Researcher: The target is the sulfur carrier subunit of molybdopterin synthase: MDDLGSDIKAVKIKLLFFGSLAESMGEREIEVVLSKGTTISQLLDRFQLSDIVNNGVKVAINGEIIQNHGEIIADSSEVAFLPPFSGG

The starting binder is an antibody Fv: VH: QVQLVQSGAEVKKPGSSVKVSCKASGYTFSQANINWVRQAPGQGLEYLGIINLLLDYTNYNEKFKGRVTITADKSTSTAYMELSSLRSEDTAVYYCARSAIFGDPSTYGLGVWGQGTMVTVSS VL: DVVMTQSPLSLPVTLGQPASISCRSSQSLVDYDGDNLLYWFQQRPGQSPRRLIYQASNRDSGVPDRFSGSGSGTDFTLKISRVEAEDVGVYYCMQSLEQPYTFGQGTKLEIK

A model of the two together, with the target as the first chain:
């Protein structure tokens, strides 16, 4: 008995980390697989990124900053994590 | 107070594998990365790869073509590097090094190193 | 891979005199934040590497102020204002802009 029946219910996306966040993560870009219908909020929770975003890191999808974290992440999306730019 | 303590020296035959441990203390293990670097006798430093413990993500230097595996046990605060299909040119000192707690630039760029583990591969 | 090139590879120095080590990268090491992702390490004979400088110019805690780092983009310099006997060893630069992290070839500093 095996739960190997795989519906194609997954999306593949890229996480992009910028600035000090990239150095903190040890990588500038990673590819992840998510369940179809995963929201930005759920992504943040899964990867323990909610605190960083609550502290000023912005989330952008395909180059646009997204304020509604209930939005569903589409297949092949590029999800970028942008630390606040600091002049000082 | 931050320390990385590695397992002892190993002598291995060609074709075998070696697994080096790196036990961390003095910080929250899951909030930083562990990197692995080696140095053949009389040679420079060569980067092997990284484990990001927050994301459970690894990246390996392609030069090693899948011979390197980096793992960790969060319950013991210990990282491991395994190198398989050993050759004589894999004789080196292997180091673990910590990088990066977000928001603290003084932790970036391999700020804390283990004491090194000599691995000798001889026929 | 980002290529890191150090010069000189061998650096004999008279005690008390200055020393200067160059590191060049094959691409700019400036990140999104404007920081230079360049690091300097010292390896004394028989020891693990020790980081001296992080992000091009910041001295680590406990590193003497005779050590300083400078540079930006692709050209970086480590300076020792007055070389002491304990400074003997090999010095490496490293970039962390892209995986795999890469090191310069090393500069062996010796007292002549």
């Amino acid at each position: 008995m095996d739960d190997l029946g795989s519906d194609i219910k997954a999306v593949k996306i890229k996480l992009l980390f910028f600035g000090s966040l990239a150095e903190s993560m040890g990588e500038r870009e990673i590819e992840v697989v998510l369940s179809k219908g995963t929201t930005i909020s759920q992504l943040l929770d899964r990867f323990q990124l909610s605190d960083i975003v609550n502290n000023g890191v912005k989330v952008a999808i395909n180059g646009e900053i997204i304020q509604n974290h209930g939005e569903i992440i589409a297949d092949s999306s590029e999800v970028a994590f942008l630390p606040p730019f600091s002049g000082g | 107070q931050v320390q990385l303590v590695q397992s002892g020296a190993e002598v291995k035959k060609p074709g075998s594998s070696v697994k080096v441990s790196c036990k961390a203390s003095g910080y929250t293990f899951s909030q930083a990365n562990i990197n692995w670097v080696r140095q053949a006798p009389g040679q420079g430093l060569e980067y092997l790869g990284i484990i990001n413990l927050l994301l459970d993500y690894t990246n390996y230097n392609e030069k090693f073509k899948g011979r390197v595996t980096i793992t960790a046990d969060k319950s013991t605060s210990t990282a491991y590097m395994e190198l398989s299909s050993l050759r004589s040119e894999d004789t080196a000192v292997y180091y673990c090094a910590r990088s990066a707690i977000f928001g603290d630039p003084s932790t970036y760029g391999l700020g804390v190193w283990g004491q090194g583990t000599m691995v000798t591969v001889s026929s | 891979d980002v290529v890191m090139t150090q010069s000189p590879l061998s650096l004999p120095v008279t005690l008390g005199q200055p020393a200067s080590i160059s590191c060049r990268s094959s691409q700019s090491l400036v990140d999104y934040d404007g920081d230079n992702l360049l690091y300097w390490f010292q390896q004394r004979p028989g020891q693990s590497p020790r980081r001296l400088i992080y992000q091009a110019s910041n001295r680590d805690s406990g590193v003497p102020d005779r050590f300083s780092g400078s540079g930006s983009g692709t050209d970086f310099t480590l300076k020792i204002s007055r070389v002491e006997a304990e400074d003997v060893g090999v010095y490496y630069c490293m970039q962390s802009l892209e995986q795999p992290y890469t090191f310069g070839q090393g500069t062996k500093l010796e007292i002549k």

Which site does it address?

Modeller: The modelled site centres on the target's G19 to R28, with helical S20, E23, S24 and M25 leading into a loop. Hydrophobic patches flank it, around I30 and F47 and around F18, L82 and P83. Binder residues carry HC for heavy chain or LC for light chain, numbered sequentially along each; unprefixed residues are the target's. All structures, and all verdicts on binding, are computed rather than measured.

Researcher: The first trial combines HC N33W, HC Y57F and LC D31Q. Is that an improvement or a regression?

Modeller: A predicted regression. Originally, HC N33 hydrogen-bonds to the S24 backbone, HC Y57 lies against E27 and I30, and LC D31 rests on G19. The variant cannot be placed reliably, so its contacts offer no explanation.

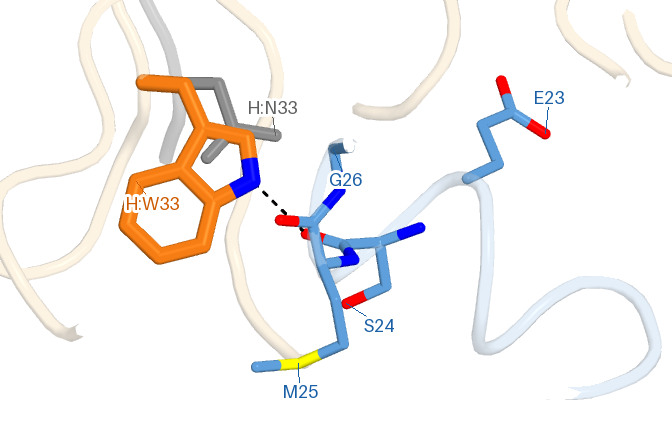
HC N33W beside target E23 to G26, with the old side chain gray, the new one orange and target residues blue. In every panel, a dashed line is a polar contact in that particular model; the text counts only contacts that most of the models share.

Researcher: What is the expected outcome of HC Y57K, HC A100R and LC Y39W?

Modeller: Probably diminished binding, with no dependable pose. HC A100 sits against S24, where arginine may be too bulky, and tryptophan lacks the hydroxyl that LC Y39 offers E23. Neither explanation is tested alone.

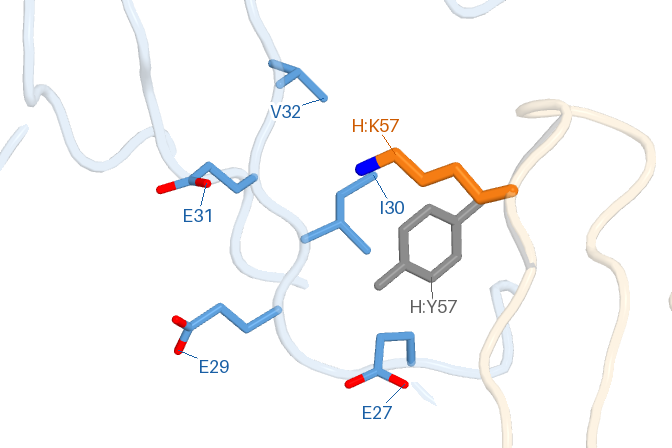
HC Y57K, overlaid on the earlier design's pose, near target E27 and I30.

Researcher: Would LC Y32L, LC S96D and LC Y101N make binding worse or better?

Modeller: Worse, by prediction. LC Y32 covers F18, G19, L82 and P83, LC S96 hydrogen-bonds to E23, and LC Y101 grazes E23 and G26. An aspartate beside E23 could repel it, but the variant's placement is uncertain.

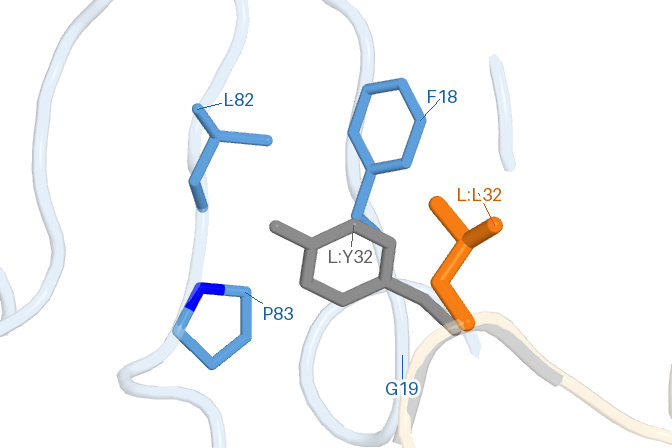
LC Y32L, overlaid on the earlier design's pose, near target F18, G19, L82 and P83.

Researcher: Are HC Y57T, LC Y32W and LC Y101F together predicted to improve on the running best?

Modeller: No, a step backward, so the starting design stands. Threonine may cover E27 and I30 less well, and tryptophan may fit poorly by F18, but no trustworthy pose confirms either idea.

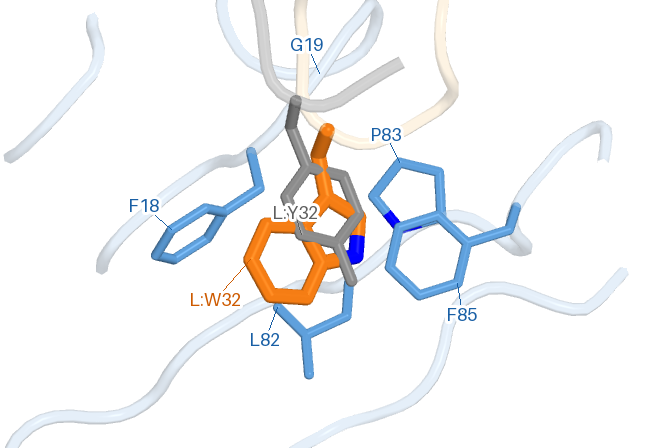
LC Y32W near target F18, L82, P83 and F85.

Researcher: Is HC L55M expected to keep, gain or lose binding?

Modeller: Likely to gain, and it is carried forward. This CDR-H2 leucine contacts F17, M25 and F47; methionine keeps those and also reaches L15 and I30. Its longer, flexible side chain plausibly fills the hydrophobic patch better.

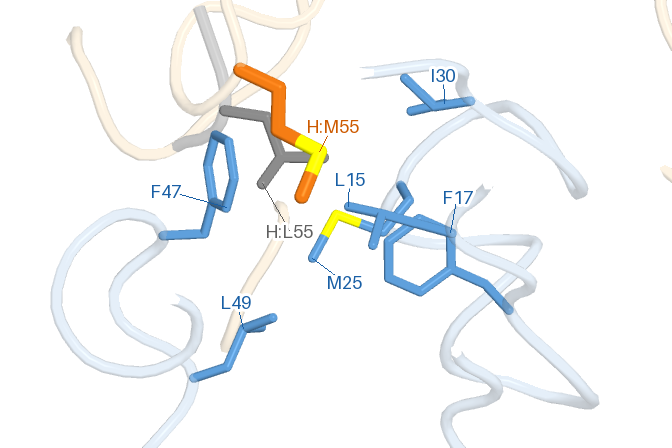
HC L55M among target L15, F17, M25, I30 and F47.

Researcher: With HC N33I, HC I101H and LC D31N, is binding tighter or looser than for the running best?

Modeller: Predicted to be far looser. HC N33 and the backbone of HC I101 hydrogen-bond to S24, HC I101 leans on M25, and LC D31 meets G19. Isoleucine cannot reproduce asparagine's side-chain bond, and histidine is a more polar neighbour for M25. Without a reliable pose, these remain possible causes.

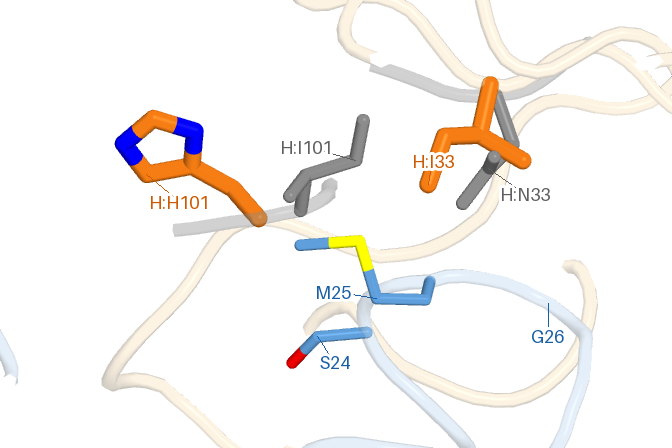
HC N33I and HC I101H beside target S24, M25 and G26.

Researcher: Is the trial of HC D104P, LC D35V and LC L37P an improvement or a regression?

Modeller: A predicted improvement, and all three stay. HC position 104 has no lasting target contact either way, LC V35 now brushes S20, and LC P37 skims E23 as leucine does. Elsewhere, LC D31 gains a salt bridge with R28. The direct contacts explain little; prolines may stiffen the loops, and shedding aspartates may suit a site bearing E23 and E27.

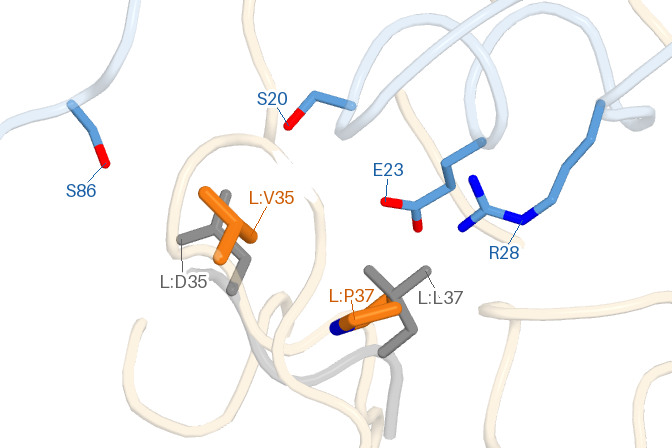
LC L37P and LC D35V near target S20, E23 and R28.

Researcher: What outcome is expected from HC M55L with HC N59H?

Modeller: Probably unchanged binding, so neither is adopted. Histidine preserves the hydrogen bond to E27, while leucine keeps F17 and F47 but gives up L15 and I30. Either methionine matters less in this background or histidine offsets its loss.

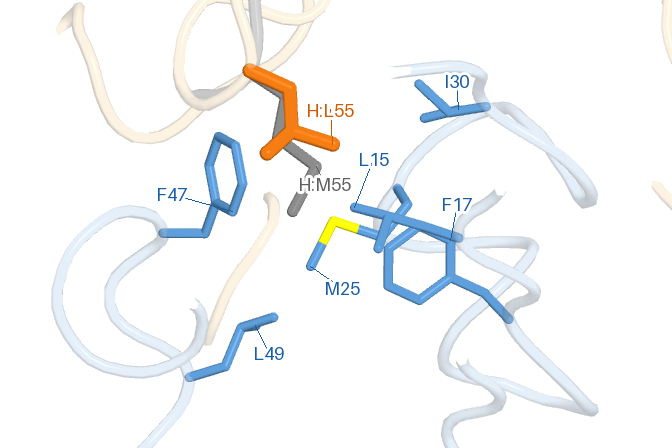
HC M55L among target L15, F17, I30 and F47.

Researcher: Would HC L54I, HC Y108V and LC V35N make the binder better or worse?

Modeller: Neither, by prediction, and the running best stands. HC I54 retains F47 and Q48 but loses M25, and HC V108 retains E23 but loses S24. LC N35 adds a hydrogen bond to E23, perhaps balancing the reduced packing.

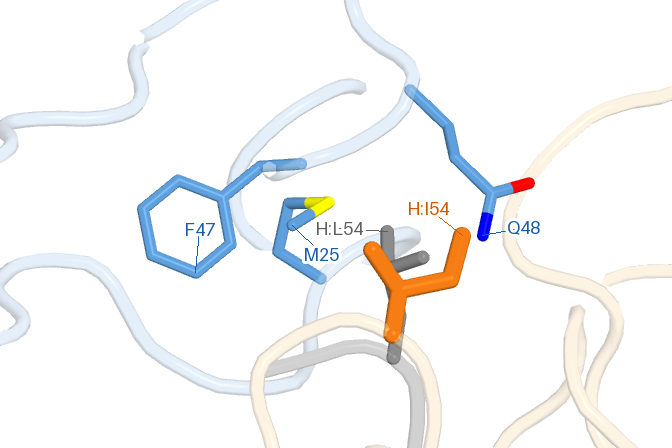
HC L54I beside target M25, F47 and Q48.

Researcher: Is the variant with HC N59Y, LC D33L and LC Q99H predicted to be an improvement?

Modeller: No, a step backward. HC Y59 loses the hydrogen bond to E27. LC L33 gains packing with P83 and F85 but forfeits bonds to S20 and S86, while LC H99 still bonds to the G26 backbone. The salt bridge from LC D31 to R28 also goes. Added hydrophobic contact apparently cannot replace these polar interactions.

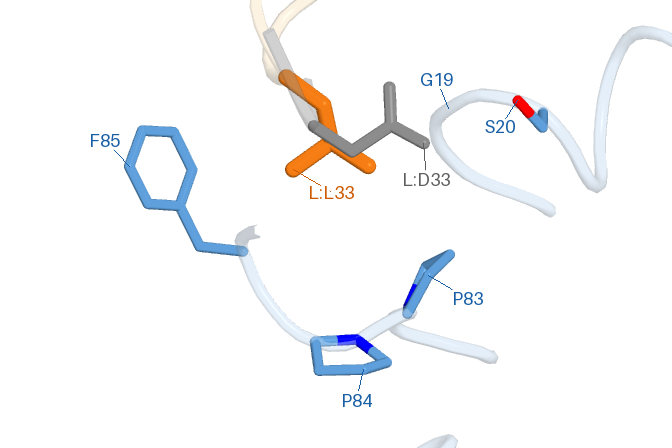
LC D33L near target G19, S20, P83 and F85.

Researcher: Should HC A100L, LC G34Y and LC S96R keep, gain or lose binding?

Modeller: A gain is expected, making this the running best. HC L100, like alanine, only grazes S24. LC Y34 lays a ring against F85, where glycine offers no side chain. LC R96 bonds to the backbone of E23, whereas serine engages its side chain. LC P37 and LC Q55 also settle against E23, and LC Y101 bonds to the G26 backbone. No single change can take the credit.

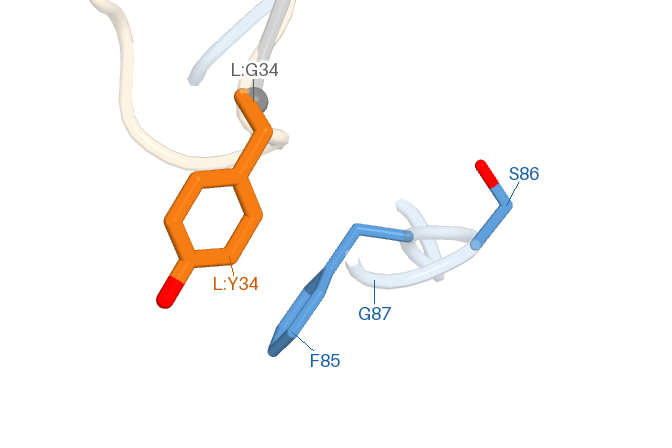
LC G34Y beside target F85, S86 and G87.

Researcher: Do HC M55L, LC Y34G and LC R96S give tighter or looser binding?

Modeller: Looser, as modelled. Leucine contacts the same residues as methionine here, but the F85 contact disappears. Serine regains the E23 side chain, while the neighbouring gains at E23 and G26 are undone. Since HC L100 remains, it seems insufficient to hold the advantage alone.

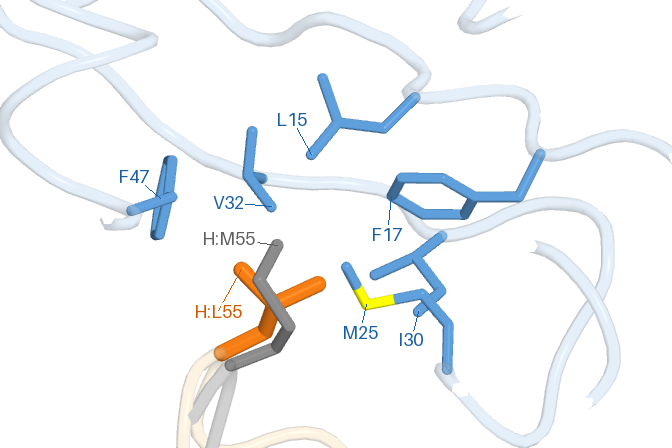
HC M55L near target F17, M25, I30 and F47.

Researcher: Is HC Q31S with LC L97Y an improvement or a regression?

Modeller: A computed improvement, and both are kept. LC Y97 preserves its backbone hydrogen bond to R28 and adds packing there, plausibly because an aromatic ring suits arginine's flat, charged end. HC S31 gives up a hydrogen bond to Q48, while LC D31 gains one to the G19 backbone. The two changes' contributions cannot be separated.

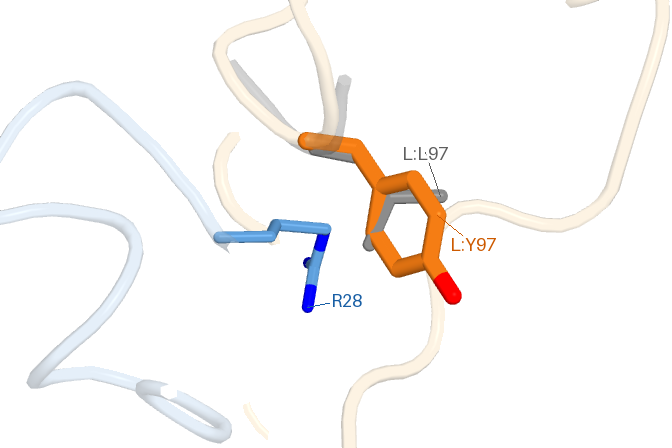
LC L97Y beside target R28.

Researcher: What is expected of LC Y32D with LC Y101I?

Modeller: Probably greatly diminished binding. LC D32 abandons F18, L82 and P83 and merely brushes F85, while LC I101 loses both the hydrogen bond and the packing at G26. LC D31 also leaves G19. A short, charged side chain likely suits that hydrophobic patch poorly, though either change could drive the loss.

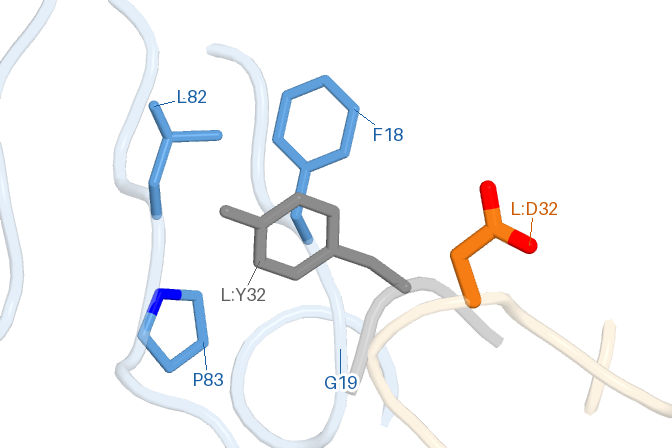
LC Y32D near target F18, G19, L82 and P83.

Researcher: Would LC Y34T and LC Y39T make binding worse or better?

Modeller: Neither, by prediction, so the tyrosines stay. LC T34 loses F85, and LC T39 loses its hydrogen bond and packing with E23. However, LC R96 now forms a salt bridge with E23, which may compensate.

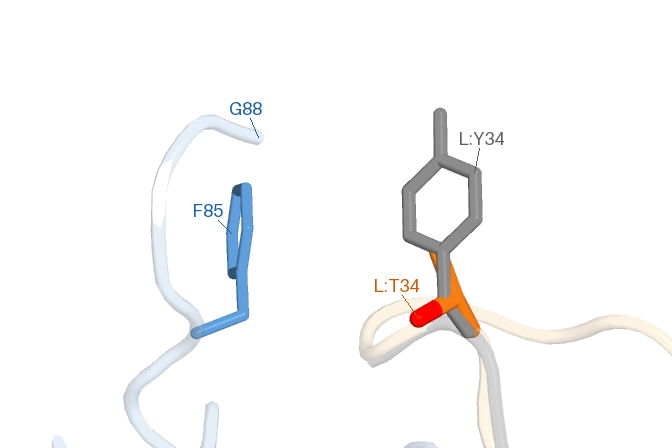
LC Y34T near target F85 and G88.

Researcher: Are HC L54Y, HC I101V and LC Y34W predicted to improve on the running best?

Modeller: No, a large step backward. HC Y54 trades contact with F47 for a bond to the Q48 backbone, while HC V101 and LC W34 keep their predecessors' contacts. HC Y57 loses its bond to E27, and HC F102 leaves Q48. The bulkier tyrosine may disturb its neighbours, but the contacts hardly explain so large a drop.

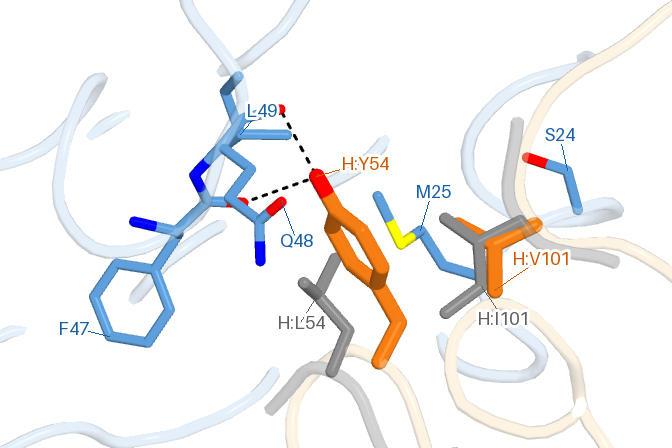
HC L54Y and HC I101V near target S24, M25, F47 and Q48.

Researcher: With HC I50N and LC E98L, is binding expected to hold, rise or fall?

Modeller: Likely to fall. Before and after, HC position 50 only skims G26, as LC position 98 does R28. HC N33 and HC N59 gain bonds to the target backbone, but HC Y57 loses its bond to E27 and LC Y39 its packing with E23. The cause may be indirect.

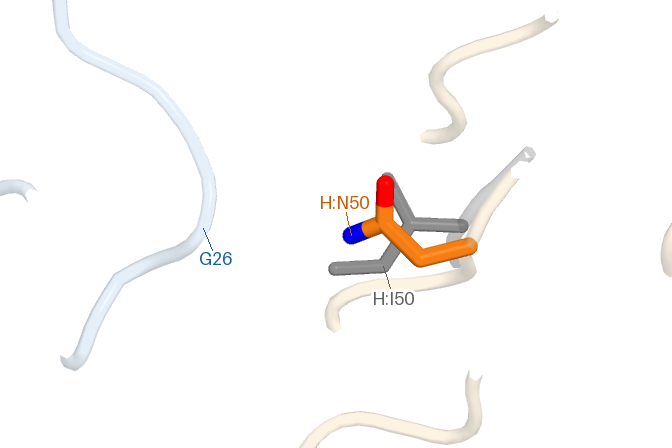
HC I50N beside target G26.

Researcher: Which design is best overall?

Modeller: The one carrying HC Q31S, HC L55M, HC A100L, HC D104P, LC G34Y, LC D35V, LC L37P, LC S96R and LC L97Y. It is predicted to bind far better than the start, with a confidently modelled interface. Its sequence is: VH: QVQLVQSGAEVKKPGSSVKVSCKASGYTFSSANINWVRQAPGQGLEYLGIINLLMDYTNYNEKFKGRVTITADKSTSTAYMELSSLRSEDTAVYYCARSLIFGPPSTYGLGVWGQGTMVTVSS VL: DVVMTQSPLSLPVTLGQPASISCRSSQSLVDYDYVNPLYWFQQRPGQSPRRLIYQASNRDSGVPDRFSGSGSGTDFTLKISRVEAEDVGVYYCMQRYEQPYTFGQGTKLEIK

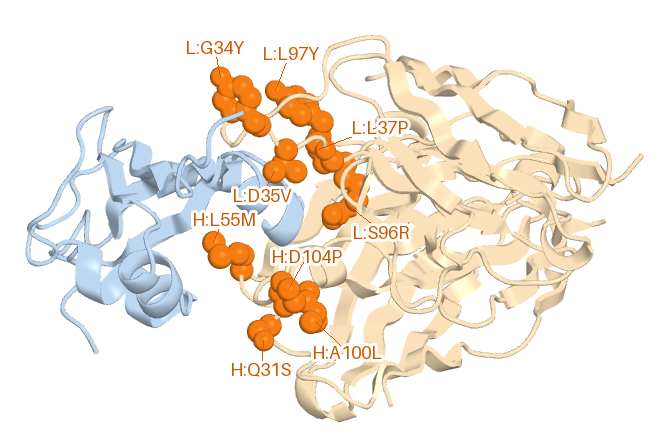
The final complex, with the target pale blue, the binder pale orange and side chains differing from the start as orange spheres.

Researcher: What does this target want from a binder?

Modeller: The predictions favor polar partners along the central helix and loop: aspartates at LC 31 and LC 33 for R28 and S20, asparagines at HC 33 and HC 52 for the S24 and M25 backbone, and hydrogen-bond donors at HC 57 and HC 59 for E27 and at LC 99 and LC 101 for G26. E23 seems to accept either LC Y39 or LC R96 as a side-chain partner.

Around these, they favor aliphatic side chains at HC 54 and HC 55 against F47, with methionine sometimes an advantage at the latter, and tyrosines at LC 32 for the F18 patch and LC 97 for R28. A ring at LC 34 reaches F85 but appears dispensable.

They disfavor replacing LC Y32 or LC Y101, putting hydrophobic residues at HC 33 or LC 33, a large ring at HC 54, and an acid beside E23. Each warning rests on combined changes, so the blame on any one position is an inference.